Shaping a nanobody against a ChrR-like cupin

The target is a ChrR-like cupin domain-containing protein from Agaricomycotina, possibly just one domain of it.

Target sequence: MPKPQTEFQDSAAIPAAYITPADPASTGHTTIRVLSRDPETGDQTAILHHPPGAEWGEAGGVTHVYYEECVILKGRIYDKSLGKWFGPGNFCCRNPGMVHGPYMSDEKEGCEEIAYIRYPPKA

Starting nanobody: QVQLQESGGGLVQAGGSLRLSCKASGITFSSADMTWYRQAPGKERELVALITKLGLPYTVDSVKGRFTISRDNVQNTVYLEMNNLKPEDTAVYYCNAQLGLGFLQYWGQGTQVTVSS

Folding the sequences together gives this model.
């Protein structure tokens, strides 16, 4: 089943939630606004907000189980392995299992990005 | 405390079979995407198989048709059934759990699989 159809609407009107709100081990800093989601696959388009001075991906970086494309919308992200800040308009494309980060967001503005997430097809 | 405990590794002849288990505690298992990775000596850790929180399995091409991933959300356990094992499958196999689109990640300590020729 594909993502449900929607017309234009303001993404700011979609409520943000902590990305790991229900996990007892979560210290939750990043919030997510899910713009669209395929309920059968979990494929989604979402806006992620990293608060000012957030850090994530400690101890060996971040890996994902999904394909990810993202574009930075606001603020900036520091990639500690690349040693560089990336601001609005920067993008990435990652396959499952790619190690990346760790990251830090801007100390004053944080970082906001749009992510397009697609899970691998059924084996 | 979060804990992932692998078991089921060992020594096996080429062509043989093993079933790995990974039991999770301290996380909301039904919300986790679960993954098996492996690392052979002198090589980088590589993805082997994953199963999403929705139960959708995926295996990489090198093990497709030989390995099957599954999960039991009642027992908080993910499995890797490995058939027709080859010497190149020799590695330490690691269980990984991801929550919040990978913003929380946990690793097991690994279990050795050795396939003799």
């Amino acid at each position: 089943m594909p993502k449900p159809q929607t017309e234009f609407q303001d993404s700011a009107a979609i409520p943000a939630a902590y990305i790991t709100p229900a996990d007892p081990a979560s210290t939750g800093h990043t919030t997510i606004r899910v713009l669209s989601r395929d309920p059968e696959t979990g494929d989604q388009t979402a806006i992620l907000h990293h608060p000012p001075g957030a850090e994530w991906g400690e101890a060996g970086g971040v890996t994902h189980v999904y394909y990810e494309e993202c574009v930075i919308l606001k603020g900036r992200i520091y990639d500690k392995s690349l040693g560089k800040w990336f601001g609005p308009g920067n993008f990435c494309c990652r396959n499952p299992g790619m190690v990346h980060g760790p990251y830090m967001s801007d100390e004053k503005e944080g970082c906001e990005e749009i992510a397009y997430i697609r899970y691998p097809p059924k084996a | 405390q979060v804990q992932l405990q692998e078991s089921g590794g060992g020594l096996v002849q080429a062509g043989g079979s093993l079933r790995l288990s990974c039991k999770a505690s301290g996380i909301t298992f039904s919300s986790a995407d679960m993954t098996w990775y492996r690392q052979a000596p002198g090589k980088e850790r590589e993805l082997v198989a994953l199963i999403t929180k929705l139960g959708l399995p995926y295996t990489v091409d090198s093990v497709k048709g030989r390995f099957t991933i599954s999960r039991d959300n009642v027992q908080n356990t993910v499995y890797l059934e490995m058939n027709n094992l080859k010497p190149e499958d020799t590695a330490v196999y690691y269980c990984n759990a991801q929550l919040g689109l990978g913003f929380l990640q946990y690793w097991g300590q690994g279990t050795q699989v050795t396939v003799s020729s």

Numbering runs sequentially along each chain, not by an antibody scheme. All structures and binding effects here come from computer modelling, not measurement.

The starting design uses all three binding loops. In CDR1, D33 lies against target V65. In CDR2, L50, T52, L54, L56 and Y58 cover target T41, V65, Y119 and P120. In CDR3, Q98 and Q105 hydrogen-bond to the backbone of target T63, L101 meets target I19, Y66 and I117, F103 sits among target I19, T30, L48, H50 and W56, and L104 touches target T20. Every swap is in the nanobody, and each round builds on, and is compared with, the best design so far.

What does D33S do in CDR1?

Result: The design ranks worse. D33 rested against target V65, while the serine variant cannot be placed reliably. The aspartate's charge or reach may matter.

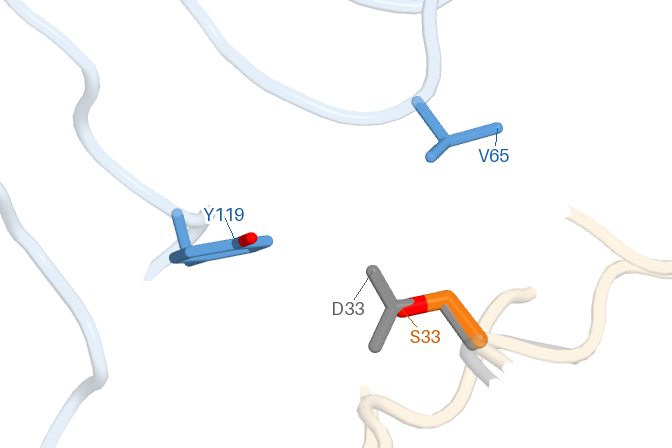
D33S near target V65 and Y119, with the old side chain gray, the new one orange and target residues blue. In every panel, a dashed line is a polar contact in that particular model; a bond that most other predictions lack is treated as absent in the text.

How about Q98D, in CDR3?

Result: A weaker binder is expected. Q98 hydrogen-bonded to the backbone of target T63, and the variant has no dependable pose. Aspartate is shorter and lacks glutamine's donor group, so it plausibly cannot keep that bond.

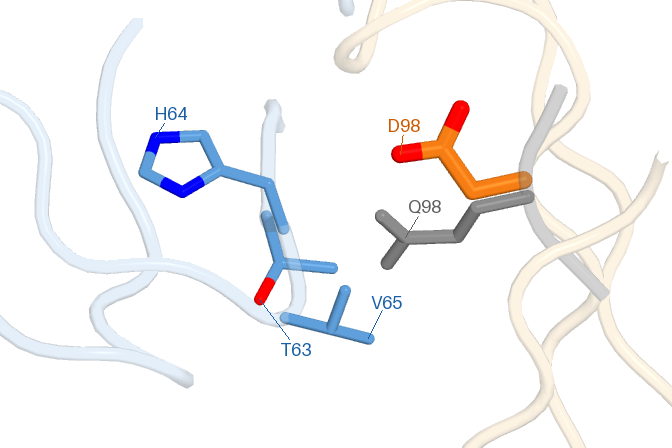
Q98D beside target T63, H64 and V65.

What happens with T52S, in CDR2?

Result: It ranks better and is carried forward. Serine lies against target Y119, as threonine did. Elsewhere, nanobody Y37 gains a hydrogen bond to target T63, Q105 gains one to the backbone of target G61, and F103 trades target T30 for T27. Losing a methyl group may let the nanobody settle more comfortably.

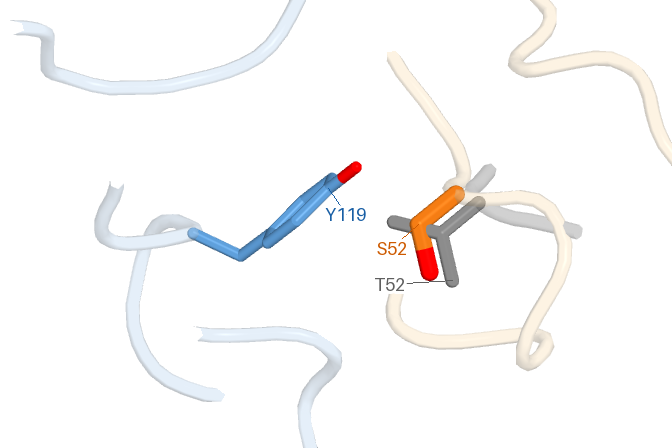
T52S next to target Y119.

How does D33L fare in CDR1?

Result: This ranks far worse. In the best design so far, D33 both touches target V65 and hydrogen-bonds to target Y119. Leucine is similar in size but cannot form that bond, which may be why no convincing pose emerges.

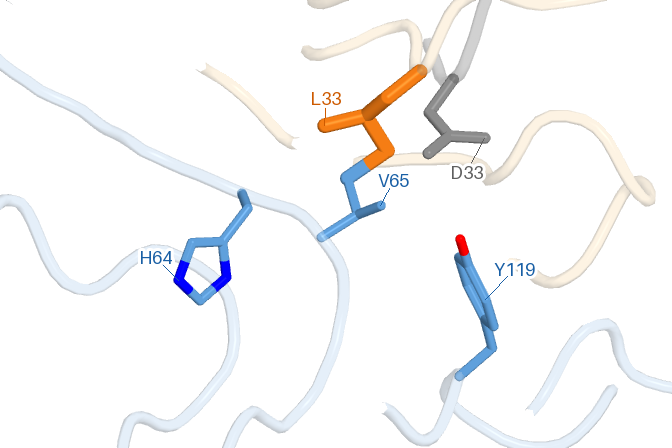
D33L with target H64, V65 and Y119.

What about L99F, in CDR3?

Result: The ranking is essentially unchanged, and the swap is not kept. Neither side chain makes lasting contact with the target, so the ring seems to have nothing to grip. Nanobody Q105 shifts its hydrogen bond from the backbone of target G61 to that of T63.

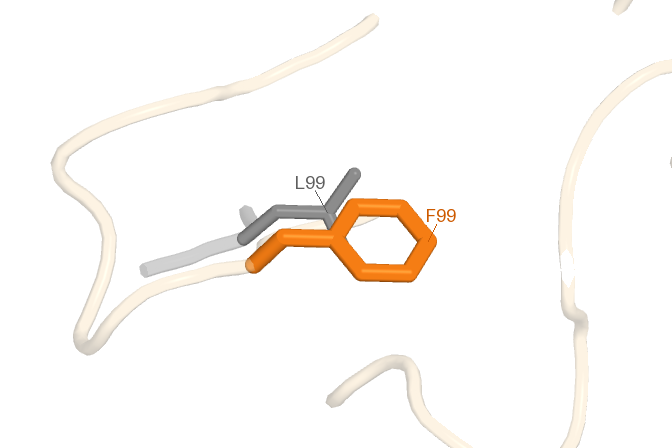
L99F, with no target residue close enough to draw.

What follows from F103W, also in CDR3?

Result: The variant is expected to bind more weakly. Tryptophan keeps target I19, H50 and W56 and adds a hydrogen bond to T30, but gives up T27 and L48, while nanobody L50 loses target P120. The larger ring may fit awkwardly enough to outweigh the new bond.

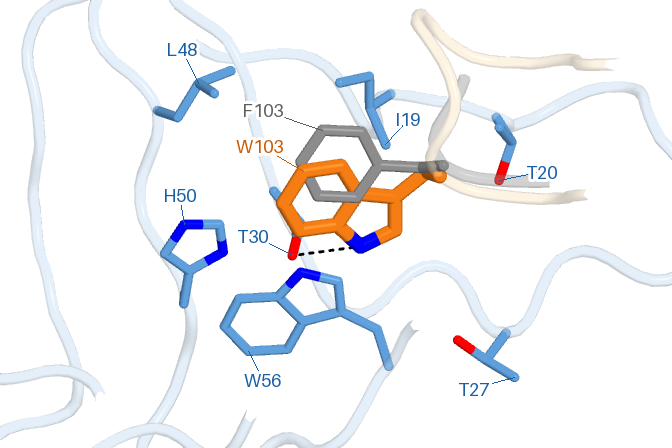
F103W among target I19, T27, T30, L48, H50 and W56.

How do L54V and L56M in CDR2 combine with Q98S in CDR3?

Result: Together they rank worse. Both leucines lay against target T41. Methionine still does and also reaches target P121, but valine only grazes E40 and T41. Serine loses Q98's hydrogen bonds to target T63, and nanobody D33 loses its bond to target Y119. No single swap can be blamed.

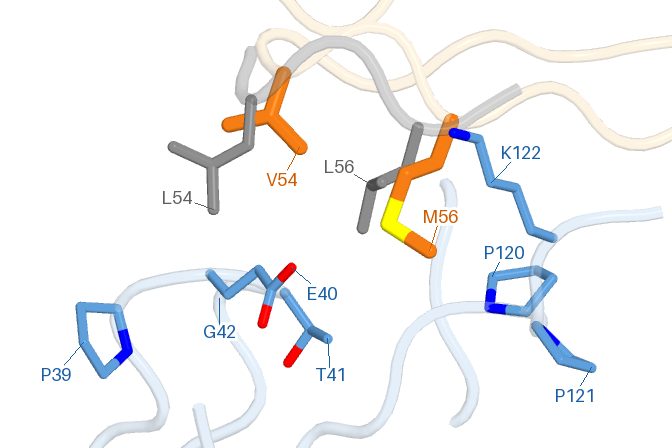
L56M and L54V near target E40, T41 and P121.

What of D33W in CDR1, with L50I and L54A in CDR2?

Result: A far weaker binder is predicted. The original residues engaged target V65, Y119, P120 and T41, and the variant finds no trustworthy pose. Losing D33 would fit the earlier rounds, though the other swaps may contribute.

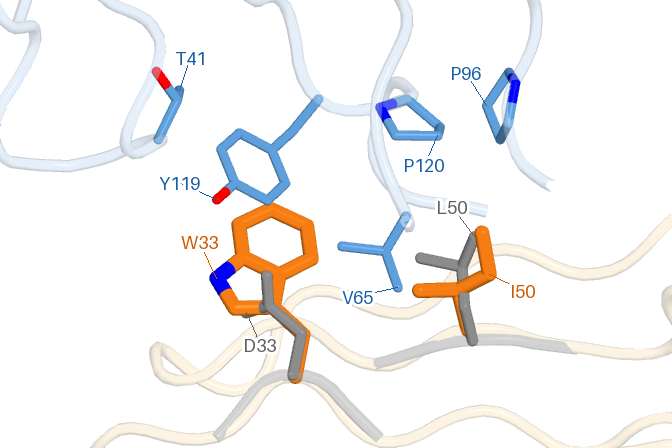
D33W and L50I laid onto the earlier design's pose, near target V65, Y119 and P120.

Where does L101A, in CDR3, leave the design?

Result: It ranks worse. Leucine nestled against target I19, Q44 and Y66, with its backbone hydrogen-bonded to Y66. Alanine merely brushes target I19, H64 and Y66, suggesting that this site needs hydrophobic bulk.

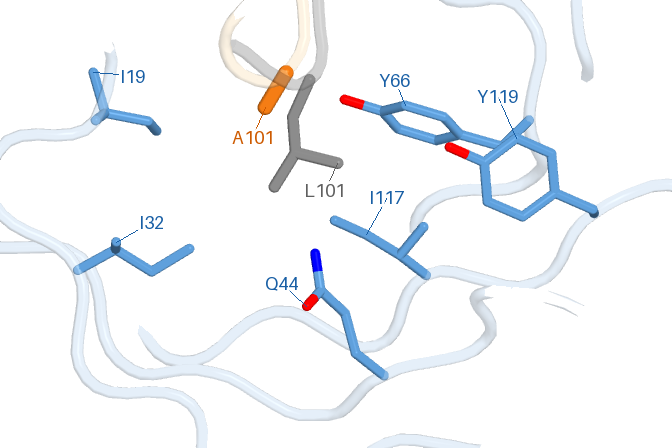
L101A facing target I19, Q44 and Y66.

What is the effect of S52K, in CDR2?

Result: The ranking falls far. Serine sat against target Y119, and with lysine the model cannot settle on a pose. Since serine also beat threonine, there is probably little room here for a long, charged side chain.

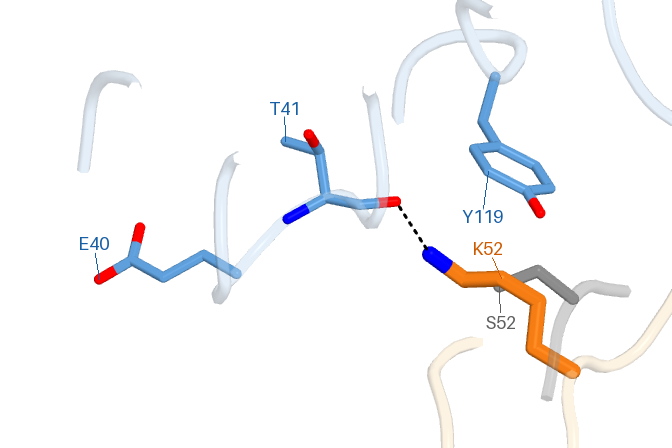
S52K near target E40, T41 and Y119.

And D33Y, in CDR1?

Result: Much weaker binding is expected. The aspartate's contacts with target V65 and Y119 give way to an uncertain pose. Tyrosine can hydrogen-bond, but like serine it apparently cannot stand in for a compact carboxylate.

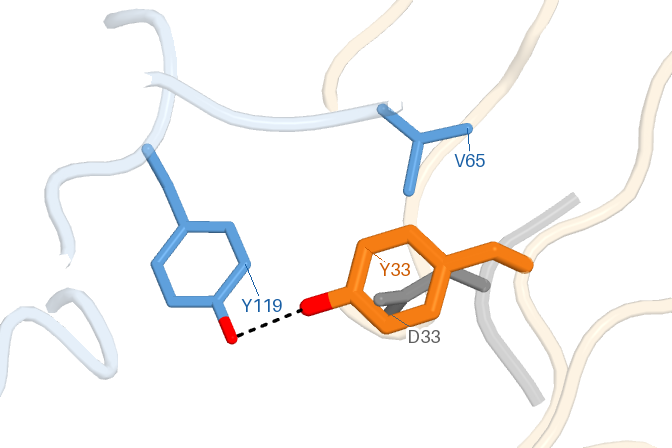
D33Y beside target V65 and Y119.

What comes of L54V in CDR2 with Q98E and G100L in CDR3?

Result: The combination ranks far worse, and no reliable pose is found. L54 touched target T41, Q98 bonded to T63, and G100 lay just within reach of I19 and T20. Glutamate removes a hydrogen-bond donor and leucine restricts a flexible backbone, but their effects and valine's cannot be separated.

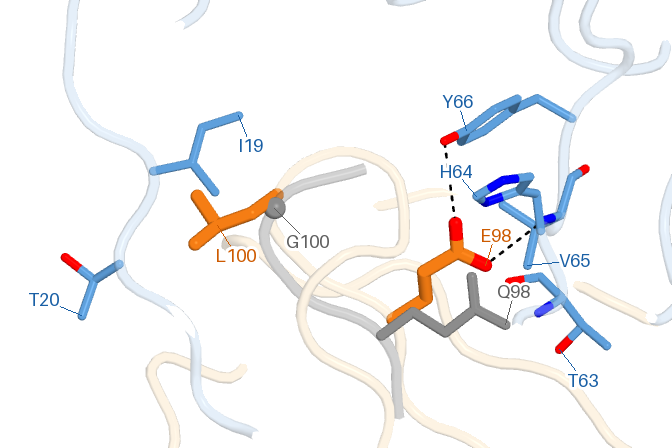
Q98E and G100L near target I19, T20 and T63.

How does T35V in CDR1 fare alongside L99F and L101F in CDR3?

Result: This ranks far better, and all three swaps are kept. The pose shifts. V35 presses against target V65, which threonine hardly reached, and F99 now meets target T20 and P21. F101 keeps target Q44 and Y66, gives up I19 and the backbone bond, and adds I117 and Y119. Nanobody D33 leaves target V65 to hydrogen-bond with Y66, while Q98 loses its bond to the T63 backbone and Y37 gains one.

Fuller hydrophobic packing is a plausible cause. L99F alone made no real difference, so any benefit from it seems to depend on its companions.

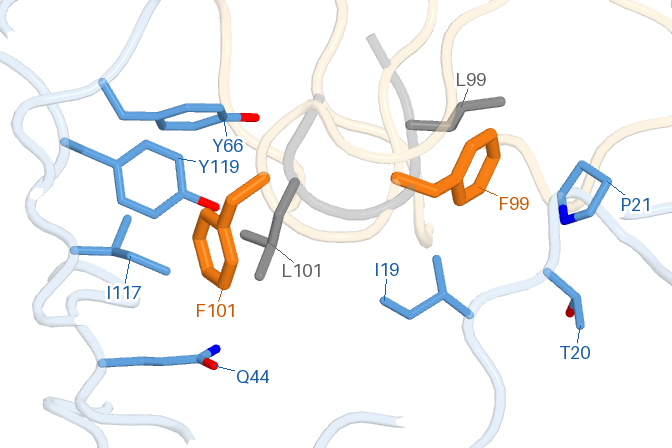
L101F and L99F with target T20, P21, Q44, Y66, I117 and Y119.

What does D33S do in CDR1 with this new pose?

Result: The variant is expected to be a far weaker binder. D33 lay against target Y66 and Y119 and hydrogen-bonded to both, whereas serine only skims Y119. A carboxylate can accept bonds from two tyrosine hydroxyls at once, and serine is probably too short to bridge them.

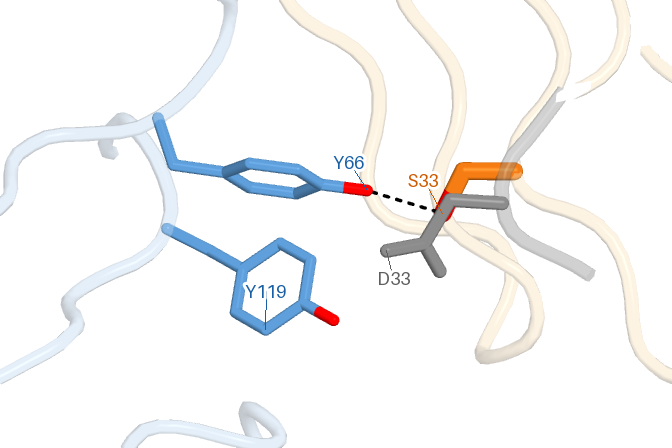
D33S with target Y66 and Y119.

What about L54V in CDR2, with F99L and F101L in CDR3?

Result: The design ranks far worse. V54 still touches target T41, but L99 loses P21 and scarcely reaches T20, and L101 keeps Q44, Y66 and I117 but loses Y119. Nanobody V35 is still present, so it does not secure the gain in this setting. The rings probably matter, although L54V clouds the comparison.

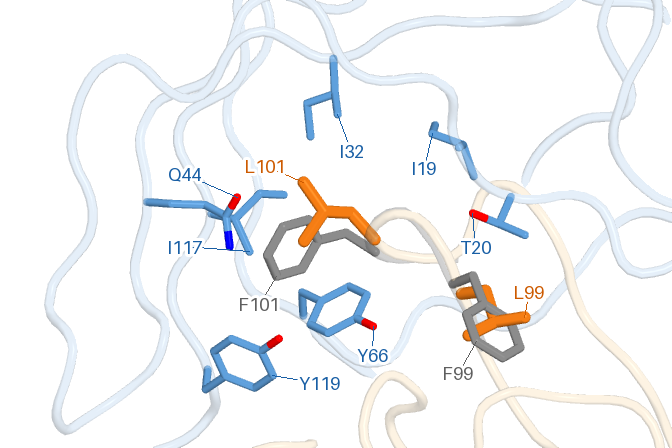
F101L and F99L near target T20, Q44, Y66, I117 and Y119.

How does F103I play out in CDR3?

Result: A stronger binder is predicted, and the swap is carried forward. Isoleucine touches the same target residues as phenylalanine: I19, T30, H50 and W56. The contacts therefore do not explain the gain, though with tryptophan ranking worse earlier, a more compact side chain may simply fit better.

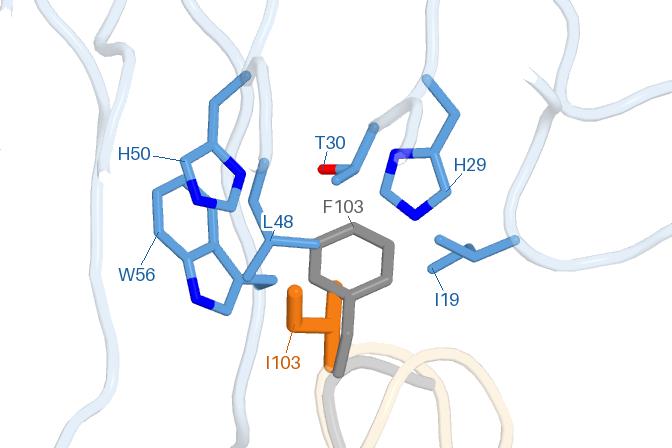
F103I among target I19, T30, H50 and W56.

What happens with L56R, in CDR2?

Result: The design ranks about the same, so leucine stays. Arginine lies against target T41 just as leucine did. Its hydrocarbon stem may do the same job, and its charge finds no steady partner.

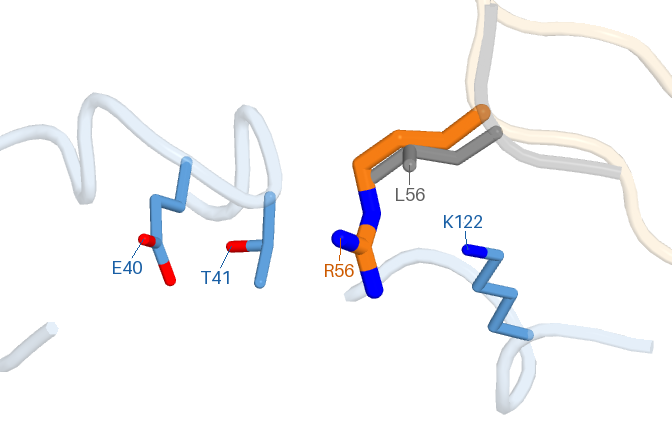
L56R near target E40, T41 and K122.

The best design overall carries T35V, T52S, L99F, L101F and F103I. It ranks far better than the start, and its interface is predicted with confidence.

Final nanobody: QVQLQESGGGLVQAGGSLRLSCKASGITFSSADMVWYRQAPGKERELVALISKLGLPYTVDSVKGRFTISRDNVQNTVYLEMNNLKPEDTAVYYCNAQFGFGILQYWGQGTQVTVSS

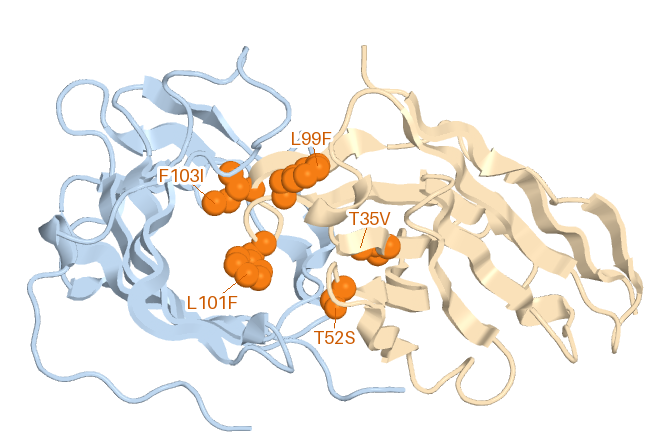
The final complex, with the target pale blue, the nanobody pale orange and side chains that differ from the start as orange spheres.

So what does this target want? Most clearly, the predictions favor aspartate at nanobody position 33, bridging target Y66 and Y119. They favor a small serine at 52 against Y119, and a compact hydrophobic isoleucine at 103 among target I19, T30, H50 and W56. They also favor, as a set, valine at 35 on target V65, phenylalanine at 99 on T20, and phenylalanine at 101 against I32, Q44, Y66, I117 and Y119. The nanobody framework adds modelled contacts that no swap tested, with Y37 bonding to target T63, and R45 and W107 engaging target E58.

Nanobody position 56 tolerates either leucine or arginine. The predictions argue against replacing D33, putting lysine at 52, shrinking 101 to alanine or enlarging 103 to tryptophan. Q98 and L54 also look safer left alone, although L54 was only ever changed alongside other swaps.